User: The target is the bacterial divalent-cation tolerance protein CutA: MNKNHHLAVYCTCPDENTAEGMAQTLVEEGLSACINIVPTVKSVYRWQGKTEAAAESLMIIKIAISNYEKIEQRIVELHPYELPEVIGVPIIAGLEPYLAWLTQPEKES
The starting design is a 90-residue minibinder: GRVIRPVEIVEVRREGRAAIYTIRINGTELDVALSSIFYLFDPETGEFYRAHIERVDDEVRLEVNGDVDESKVRAVAAEDVPAVRAAALR

Computed backbone of the complex, before any changes:
């Protein structure tokens, strides 16, 4: 089987403390089994007519693709920005038991 | 367990792309963004309870990782925890 059923969702946060809080909430609510946090990234972007730069933190949120719409909506509710960065990148290959775990992380303990 | 409860919002302002809330808990104020971790500290027990604010049904609410008596705790920014812990051990 070669279907891509999972996404890595990239979402930047203003700082690590916010990324940790959002990641904790999303995992506790069952929307993602695992979120990696890159503590510091440098972001360069256009905002309100200007080019700006900031230090941010990056969440890499691993999900089953069926959860994307739900997790996107929840991220918008939780995020301190008016327009948060939320983009999905398909996971085209992975360790099969790990990918299965992403789909049903609460199945069997 | 997670406990979600009301929180007093003193003001909201923008810093760049982020909304920053000034919250008041037991007479002390703290500036936080949604989902940013802070702590409620009980000086009698020395316990820190992890907390953040989030939007619930179009209201901003406090989430705490325990059932705390708000009258016995104060809000502590995450970066201040080491200093508060050190002072409590004296």
């Amino acid at each position: 089987m070669n279907k891509n059923h999972h996404l890595a969702v990239y979402c930047t946060c203003p700082d690590e403390n916010t990324a940790e809080g959002m990641a904790q909430t999303l995992v506790e609510e069952g929307l993602s089994a695992c979120i990696n946090i890159v503590p510091t990234v440098k972001s360069v972007y256009r905002w309100q007519g200007k080019t700006e730069a900031a230090a941010e933190s990056l969440m890499i949120i691993k999900i089953a693709i069926s959860n994307y719409e739900k997790i996107e909506q929840r991220i918008v509710e939780l995020h301190p920005y008016e327009l948060p960065e939320v983009i999905g990148v398909p996971i085209i290959a992975g360790l099969e038991p790990y990918l299965a775990w992403l789909t049903q992380p609460e199945k069997e303990s | 367990g997670r406990v979600i409860r009301p929180v007093e919002i003193v003001e909201v302002r923008r810093e760049g792309r982020a909304a920053i809330y000034t919250i008041r808990i037991n007479g002390t104020e703290l500036d936080v963004a949604l989902s940013s971790i802070f702590y409620l500290f009980d000086p009698e027990t020395g316990e820190f309870y992890r907390a953040h604010i989030e939007r619930v049904d179009d209201e901003v609410r406090l989430e705490v990782n325990g059932d705390v008596d708000e009258s016995k705790v104060r809000a502590v920014a995450a970066e201040d925890v080491p200093a508060v812990r050190a002072a409590a051990l004296r």
How does it sit on the target?

Model: Every structure and outcome here is a prediction, with no binding measurement behind it. The binder's loop from A33 to I37 lies across two target helices, touching N17, E20, G21, M22 and L78, plus the adjoining H79 and P80. Binder R17 reaches target Y45, W47, E56 and Y81, while binder A19 pairs backbones with target P80. Binder R2, R14 and E54 add salt bridges.

User: Each round starts from the running best, for now the starting design. Is S35T likely to improve, impair or maintain binding?

Model: It likely impairs it. In the binder's loop, S35 rests against target M22 and hydrogen-bonds to the backbone of target L78. Threonine keeps both contacts and also touches target G21, so the contacts don't explain the loss. Its extra methyl may crowd the site.

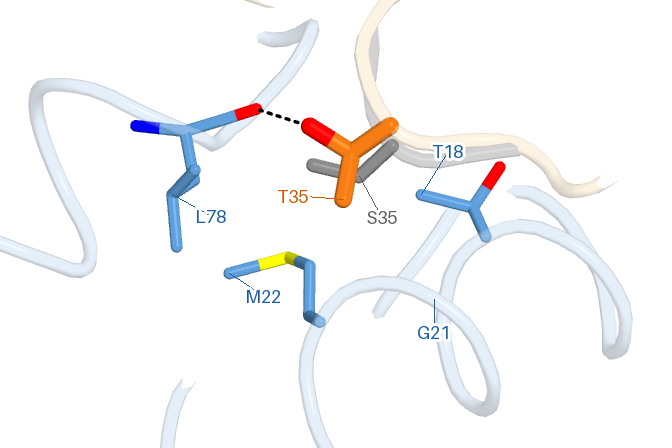
S35T beside target T18, G21, M22 and L78, with the old side chain gray, the new one orange and target residues blue. Each close-up shows one of several predicted models, with close polar atoms joined by dashes; the description keeps to bonds found in a majority of the models.

User: Does the R17F variant lose affinity?

Model: Yes, predicted affinity falls sharply. Binder R17 extends from a loop to lie against target Y45, W47 and Y81, hydrogen-bonding to both tyrosines and forming a salt bridge with E56. Phenylalanine cannot make those polar interactions, which may be why the variant has no reliable placement.

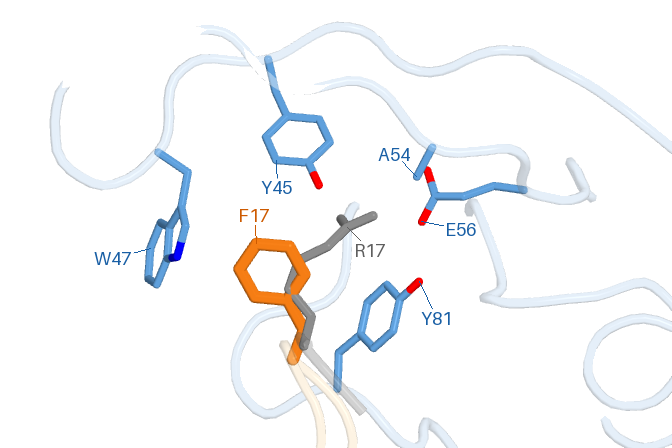
R17F among target Y45, W47, E56 and Y81.

User: Is the interaction likely to be reinforced by R50K?

Model: No, it is likely left as is. Binder R50, on a strand, leans against target Q24, and lysine hydrogen-bonds to that residue instead. Either long, positive side chain seems to serve.

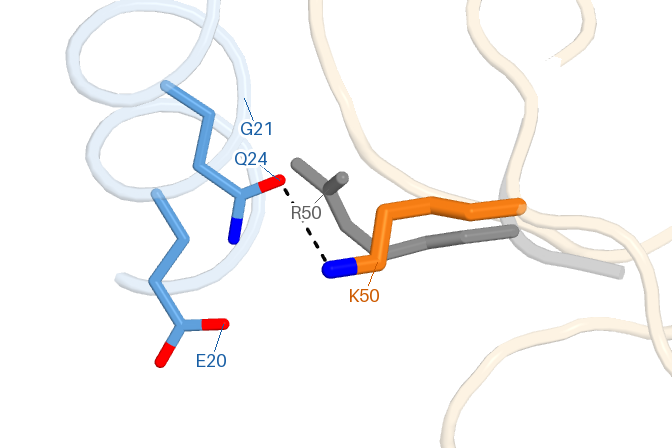
R50K near target E20, G21 and Q24.

User: Evaluate A18V with L34S: better binder, worse binder or equivalent?

Model: Equivalent, by prediction. On a binder strand, V18 keeps alanine's contact with target Y81 and adds P14. In the loop, S34 trades leucine's packing against target L78 and H79 for a hydrogen bond to the L78 backbone and contact with P80. Binder R55 gains a backbone bond to target E77, while binder A33 loses target P80. Gains and losses may cancel, and neither mutation is kept.

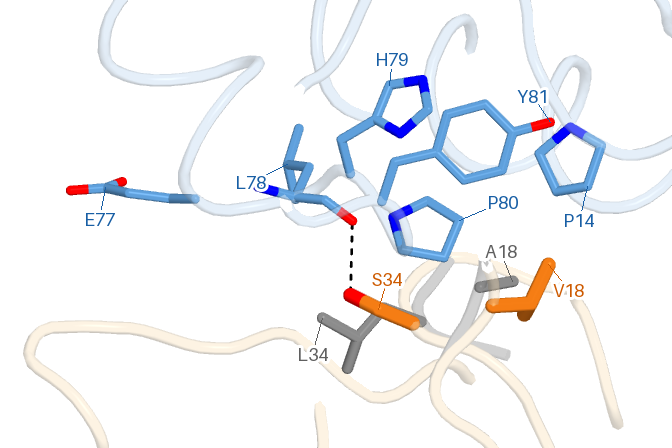
A18V and L34S with target P14, L78, H79, P80 and Y81.

User: Estimate whether R17L improves, impairs or maintains binding.

Model: It likely impairs it. Leucine still sits against target Y45, W47 and Y81, but arginine's hydrogen bonds and salt bridge are gone, and binder S35 slips off target M22. Hydrophobic contact alone appears insufficient in this aromatic patch.

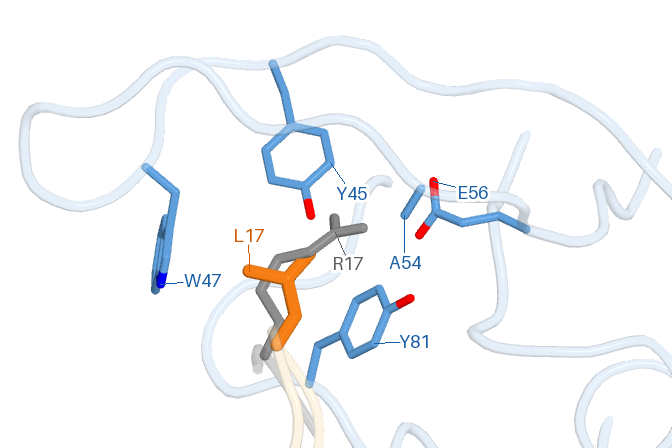
R17L among target Y45, W47, E56 and Y81.

User: Does combining S35V and F38L cost affinity?

Model: Yes, a large loss is predicted, with no dependable bound structure. Valine lacks the hydroxyl that binder S35 can offer the backbone of target L78. Binder F38, on a strand, has no stable target contact, so S35V is the likelier cause, though this round cannot separate them.

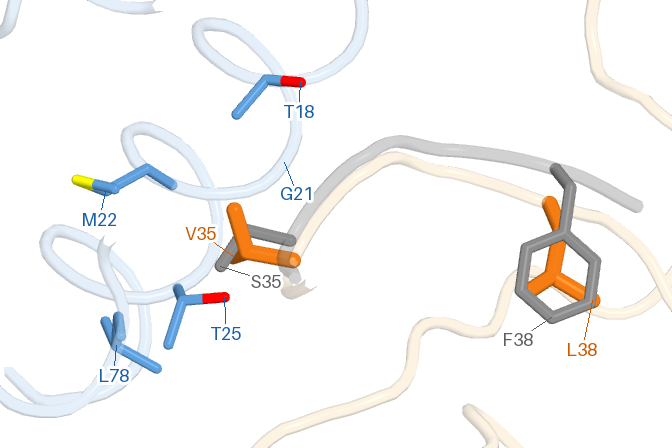
S35V and F38L with target G21, M22, T25 and L78.

User: Are R2K and R55E together likely to reinforce the interaction?

Model: No, they likely leave it as is. Binder loop residue R2 forms salt bridges with target E28 and E29, and lysine keeps only the first. On its strand, binder R55 just grazes target R74 and E77, and glutamate makes no lasting contact. The binder also loses hydrogen bonds to target N17 and packing against M22, though its S36 now rests against N17.

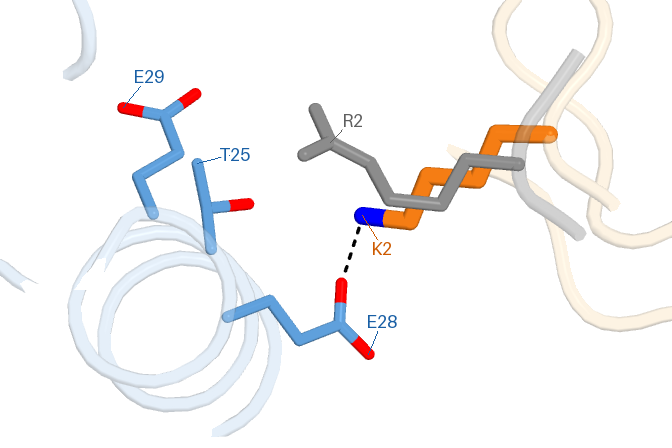
R2K near target T25, E28 and E29.

User: Is I37A a better binder, a worse one or equivalent?

Model: A worse binder, as modelled. Binder loop residue I37 covers target E20 and G21, and its backbone hydrogen-bonds to target N17. Alanine only brushes N17. Glycine leaves a hollow on a helix surface, and alanine is probably too short to fill it.

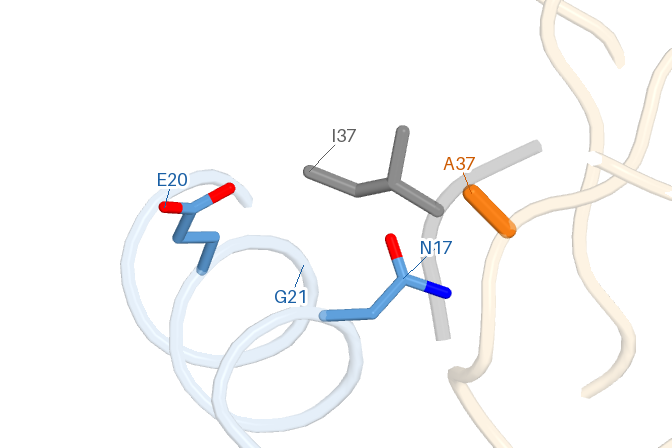
I37A beside target N17, E20 and G21.

User: Should R17Y improve, impair or maintain binding?

Model: It likely impairs it severely, and no trustworthy complex emerges. Tyrosine can hydrogen-bond, but its rigid, neutral ring presumably cannot replace arginine's flexible reach past the target's aromatics to E56.

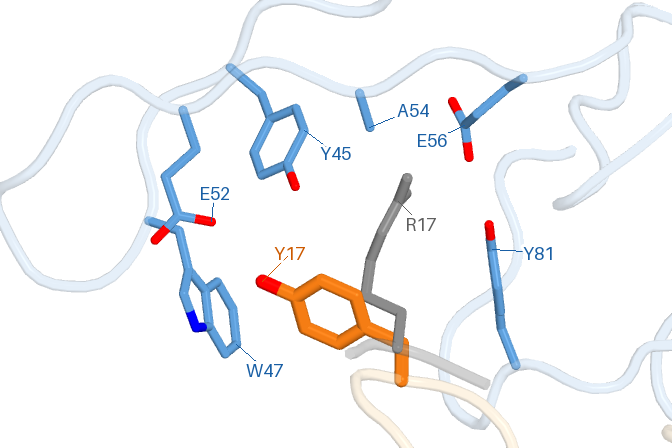
R17Y among target Y45, W47, E56 and Y81.

User: Does the S36L variant lose affinity?

Model: Yes, it is expected to. Binder loop residue S36 hydrogen-bonds to target N17, whereas leucine only presses against it. New contacts from binder A18 to target P80 and binder R55 to target E77 don't compensate. A greasy side chain may suit this polar spot poorly.

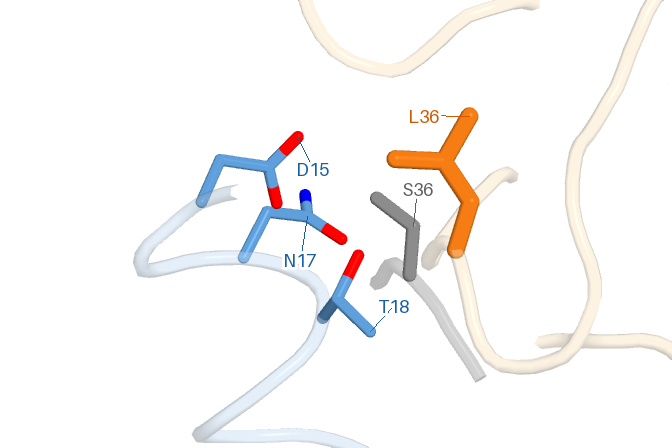
S36L beside target D15, N17 and T18.

User: Is A78S likely to strengthen the interaction?

Model: No, it likely stays the same. A78, on the binder's helix, scarcely reaches target N17. Serine makes a hydrogen bond there, but a bond at the rim may gain little over one with water.

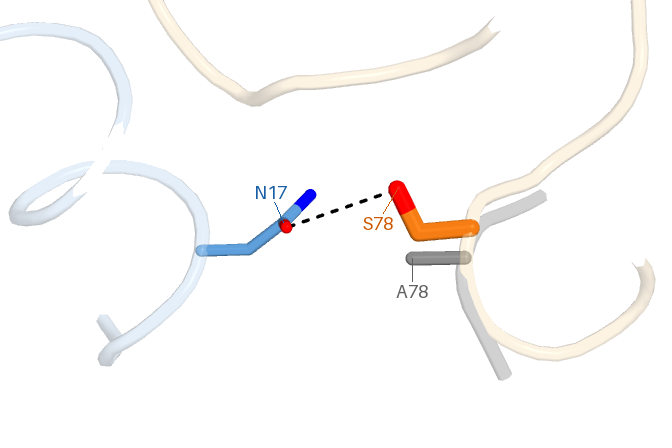
A78S beside target N17.

User: Evaluate S35E with S36E: better, worse or equivalent?

Model: A far worse binder is predicted, with no convincing docked position. The two serines hydrogen-bond to the target's L78 backbone and N17. Glutamates add bulk and negative charge near target D15, so crowding or repulsion could be responsible, from either mutation.

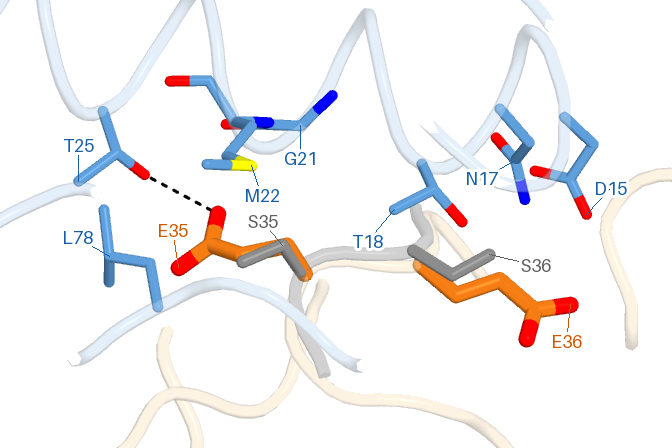
S35E and S36E with target D15, N17, M22 and L78.

User: Estimate the effect of I37S on binding.

Model: It likely impairs it. The variant cannot be placed with confidence, so its contacts are unknown. As with alanine, the probable cost is losing isoleucine's bulk over target E20 and G21.

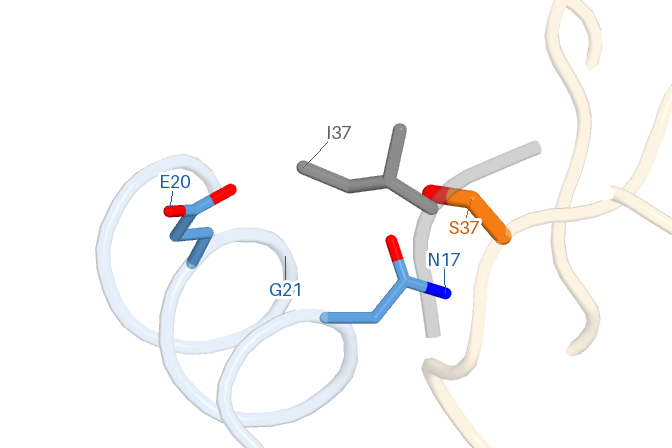
I37S beside target N17, E20 and G21.

User: Does a variant with R2H and F38I lose affinity?

Model: No, computed affinity is preserved. Histidine gives up arginine's salt bridges to target E28 and E29, merely skimming E28, and binder R50 loses target Q24. Binder position 38 makes no consistent contact before or after. The R2 bridges look dispensable.

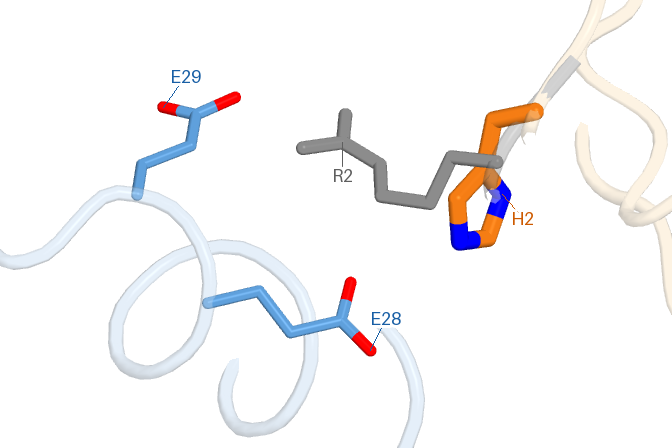
R2H near target E28 and E29.

User: Is the interaction likely to be reinforced by S35L?

Model: No, it is likely undermined badly, leaving no credible bound arrangement. Leucine is much larger than serine and has no hydroxyl for the backbone of target L78. Since even threonine does worse than serine, the space beside target M22 seems to need both small size and a hydrogen-bond donor.

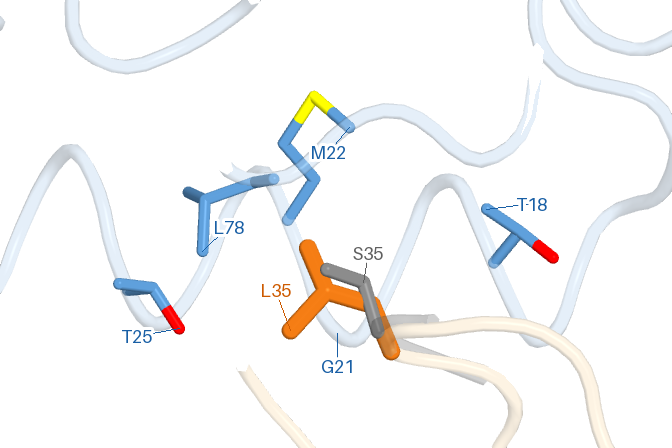
S35L beside target G21, M22, T25 and L78.

User: The running best is still the starting design. Does E54K make it better, worse or equivalent?

Model: A better binder is predicted, and it becomes the running best. On its strand, binder E54 forms a salt bridge with target R74 but sits near the like-charged E29. Lysine reverses this, pairing with target E29 while lying near R74. It keeps contact with target L78 and adds T25.

Elsewhere, binder R50 gains a salt bridge to target E20 and binder R55 a backbone bond to target R74, while binder R2 releases E29 and the loop's hydrogen bonds to target N17 lapse. Positive charge plausibly suits the glutamate-rich target helix.

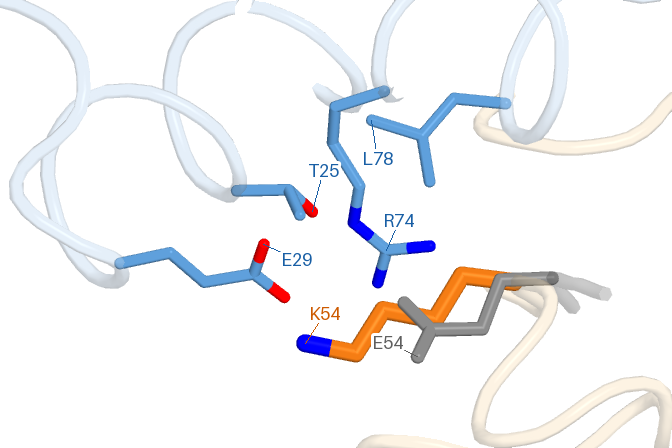
E54K among target T25, E29, R74 and L78.

User: With E54K carried forward, does S36D improve, impair or maintain binding?

Model: It likely impairs it greatly. In the running best, binder S36 rests against target N17, but with aspartate no reliable complex appears. Repulsion from target D15 would fit both this and the double glutamate result.

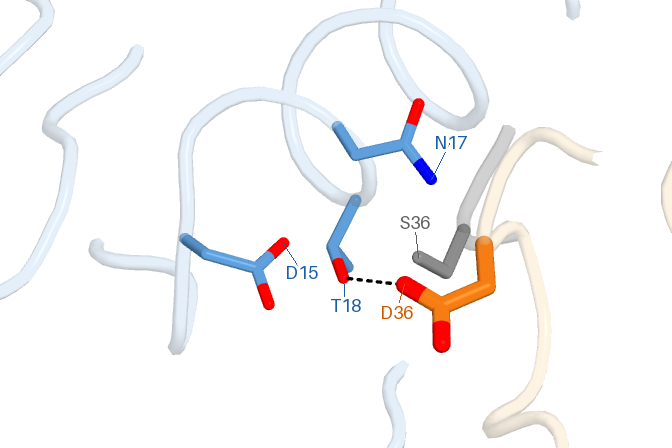
S36D beside target D15, N17 and T18.

User: Does adding S36Q and H52F to the running best cost affinity?

Model: No, it gains predicted affinity, and both are kept. Glutamine exchanges serine's contact with target N17 for a hydrogen bond to target D15, which suits a longer, neutral donor. On the binder's strand, H52 hydrogen-bonds to target T25, whereas phenylalanine lies against Q24. Binder I37 also loses touch with target E20. Neither mutation is tried alone, so the credit cannot be divided.

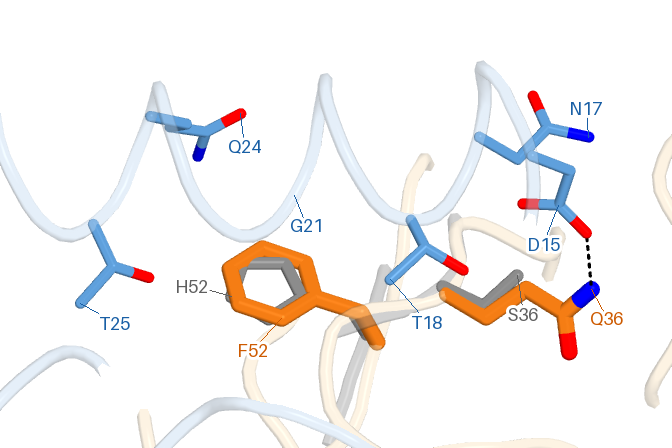
S36Q and H52F with target D15, N17, Q24 and T25.

User: Is A33Y likely to reinforce that design's interaction?

Model: Yes, it is likely reinforced, and this becomes the running best. Binder loop residue A33 touches only target P80, while tyrosine spans P14 and P80. Aromatic rings stack well against prolines, which may explain the gain. Binder A18 adds contact with target P80, and binder Q36 with target N17 and T18, although binder K54 and R55 lose their packing against target L78 and E77, respectively.

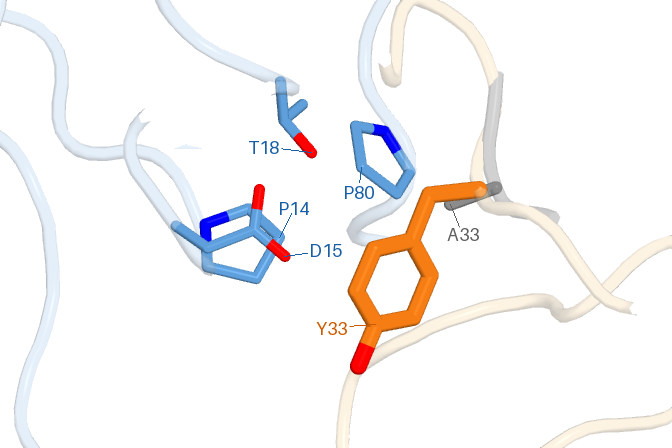
A33Y among target P14, D15, T18 and P80.

User: Which design is best overall?

Model: The one carrying A33Y, S36Q, H52F and E54K. It is predicted to bind far better than the start, and its interface is modelled with confidence.
Its sequence is: GRVIRPVEIVEVRREGRAAIYTIRINGTELDVYLSQIFYLFDPETGEFYRAFIKRVDDEVRLEVNGDVDESKVRAVAAEDVPAVRAAALR

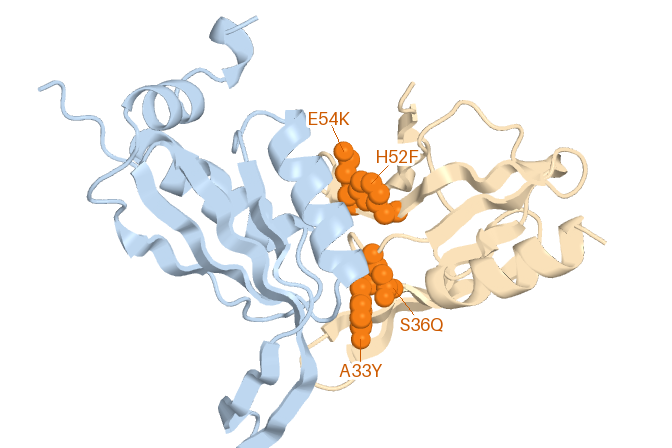
The whole final complex, with the target pale blue, the binder pale orange and the side chains that differ from the start as orange spheres.

User: What does this target want from a binder?

Model: The predictions favor keeping three binder residues: R17, bringing charge and hydrogen bonds to target Y45, W47, E56 and Y81; the small S35, bonding to the backbone of target L78; and the bulky, hydrophobic I37 over target G21.

Around these, they favor tyrosine at binder position 33 against the two target prolines, and lysine at 54 facing target E29. They also favor, as a pair, a neutral glutamine at 36 reaching target D15 and a phenylalanine at 52 against target Q24. Binder positions 2, 50 and 78 tolerate the changes tried, with no predicted gain.

On the binder, the predictions argue against aromatics or leucine at 17, anything larger than serine at 35, acidic residues or leucine at 36, and small side chains at 37.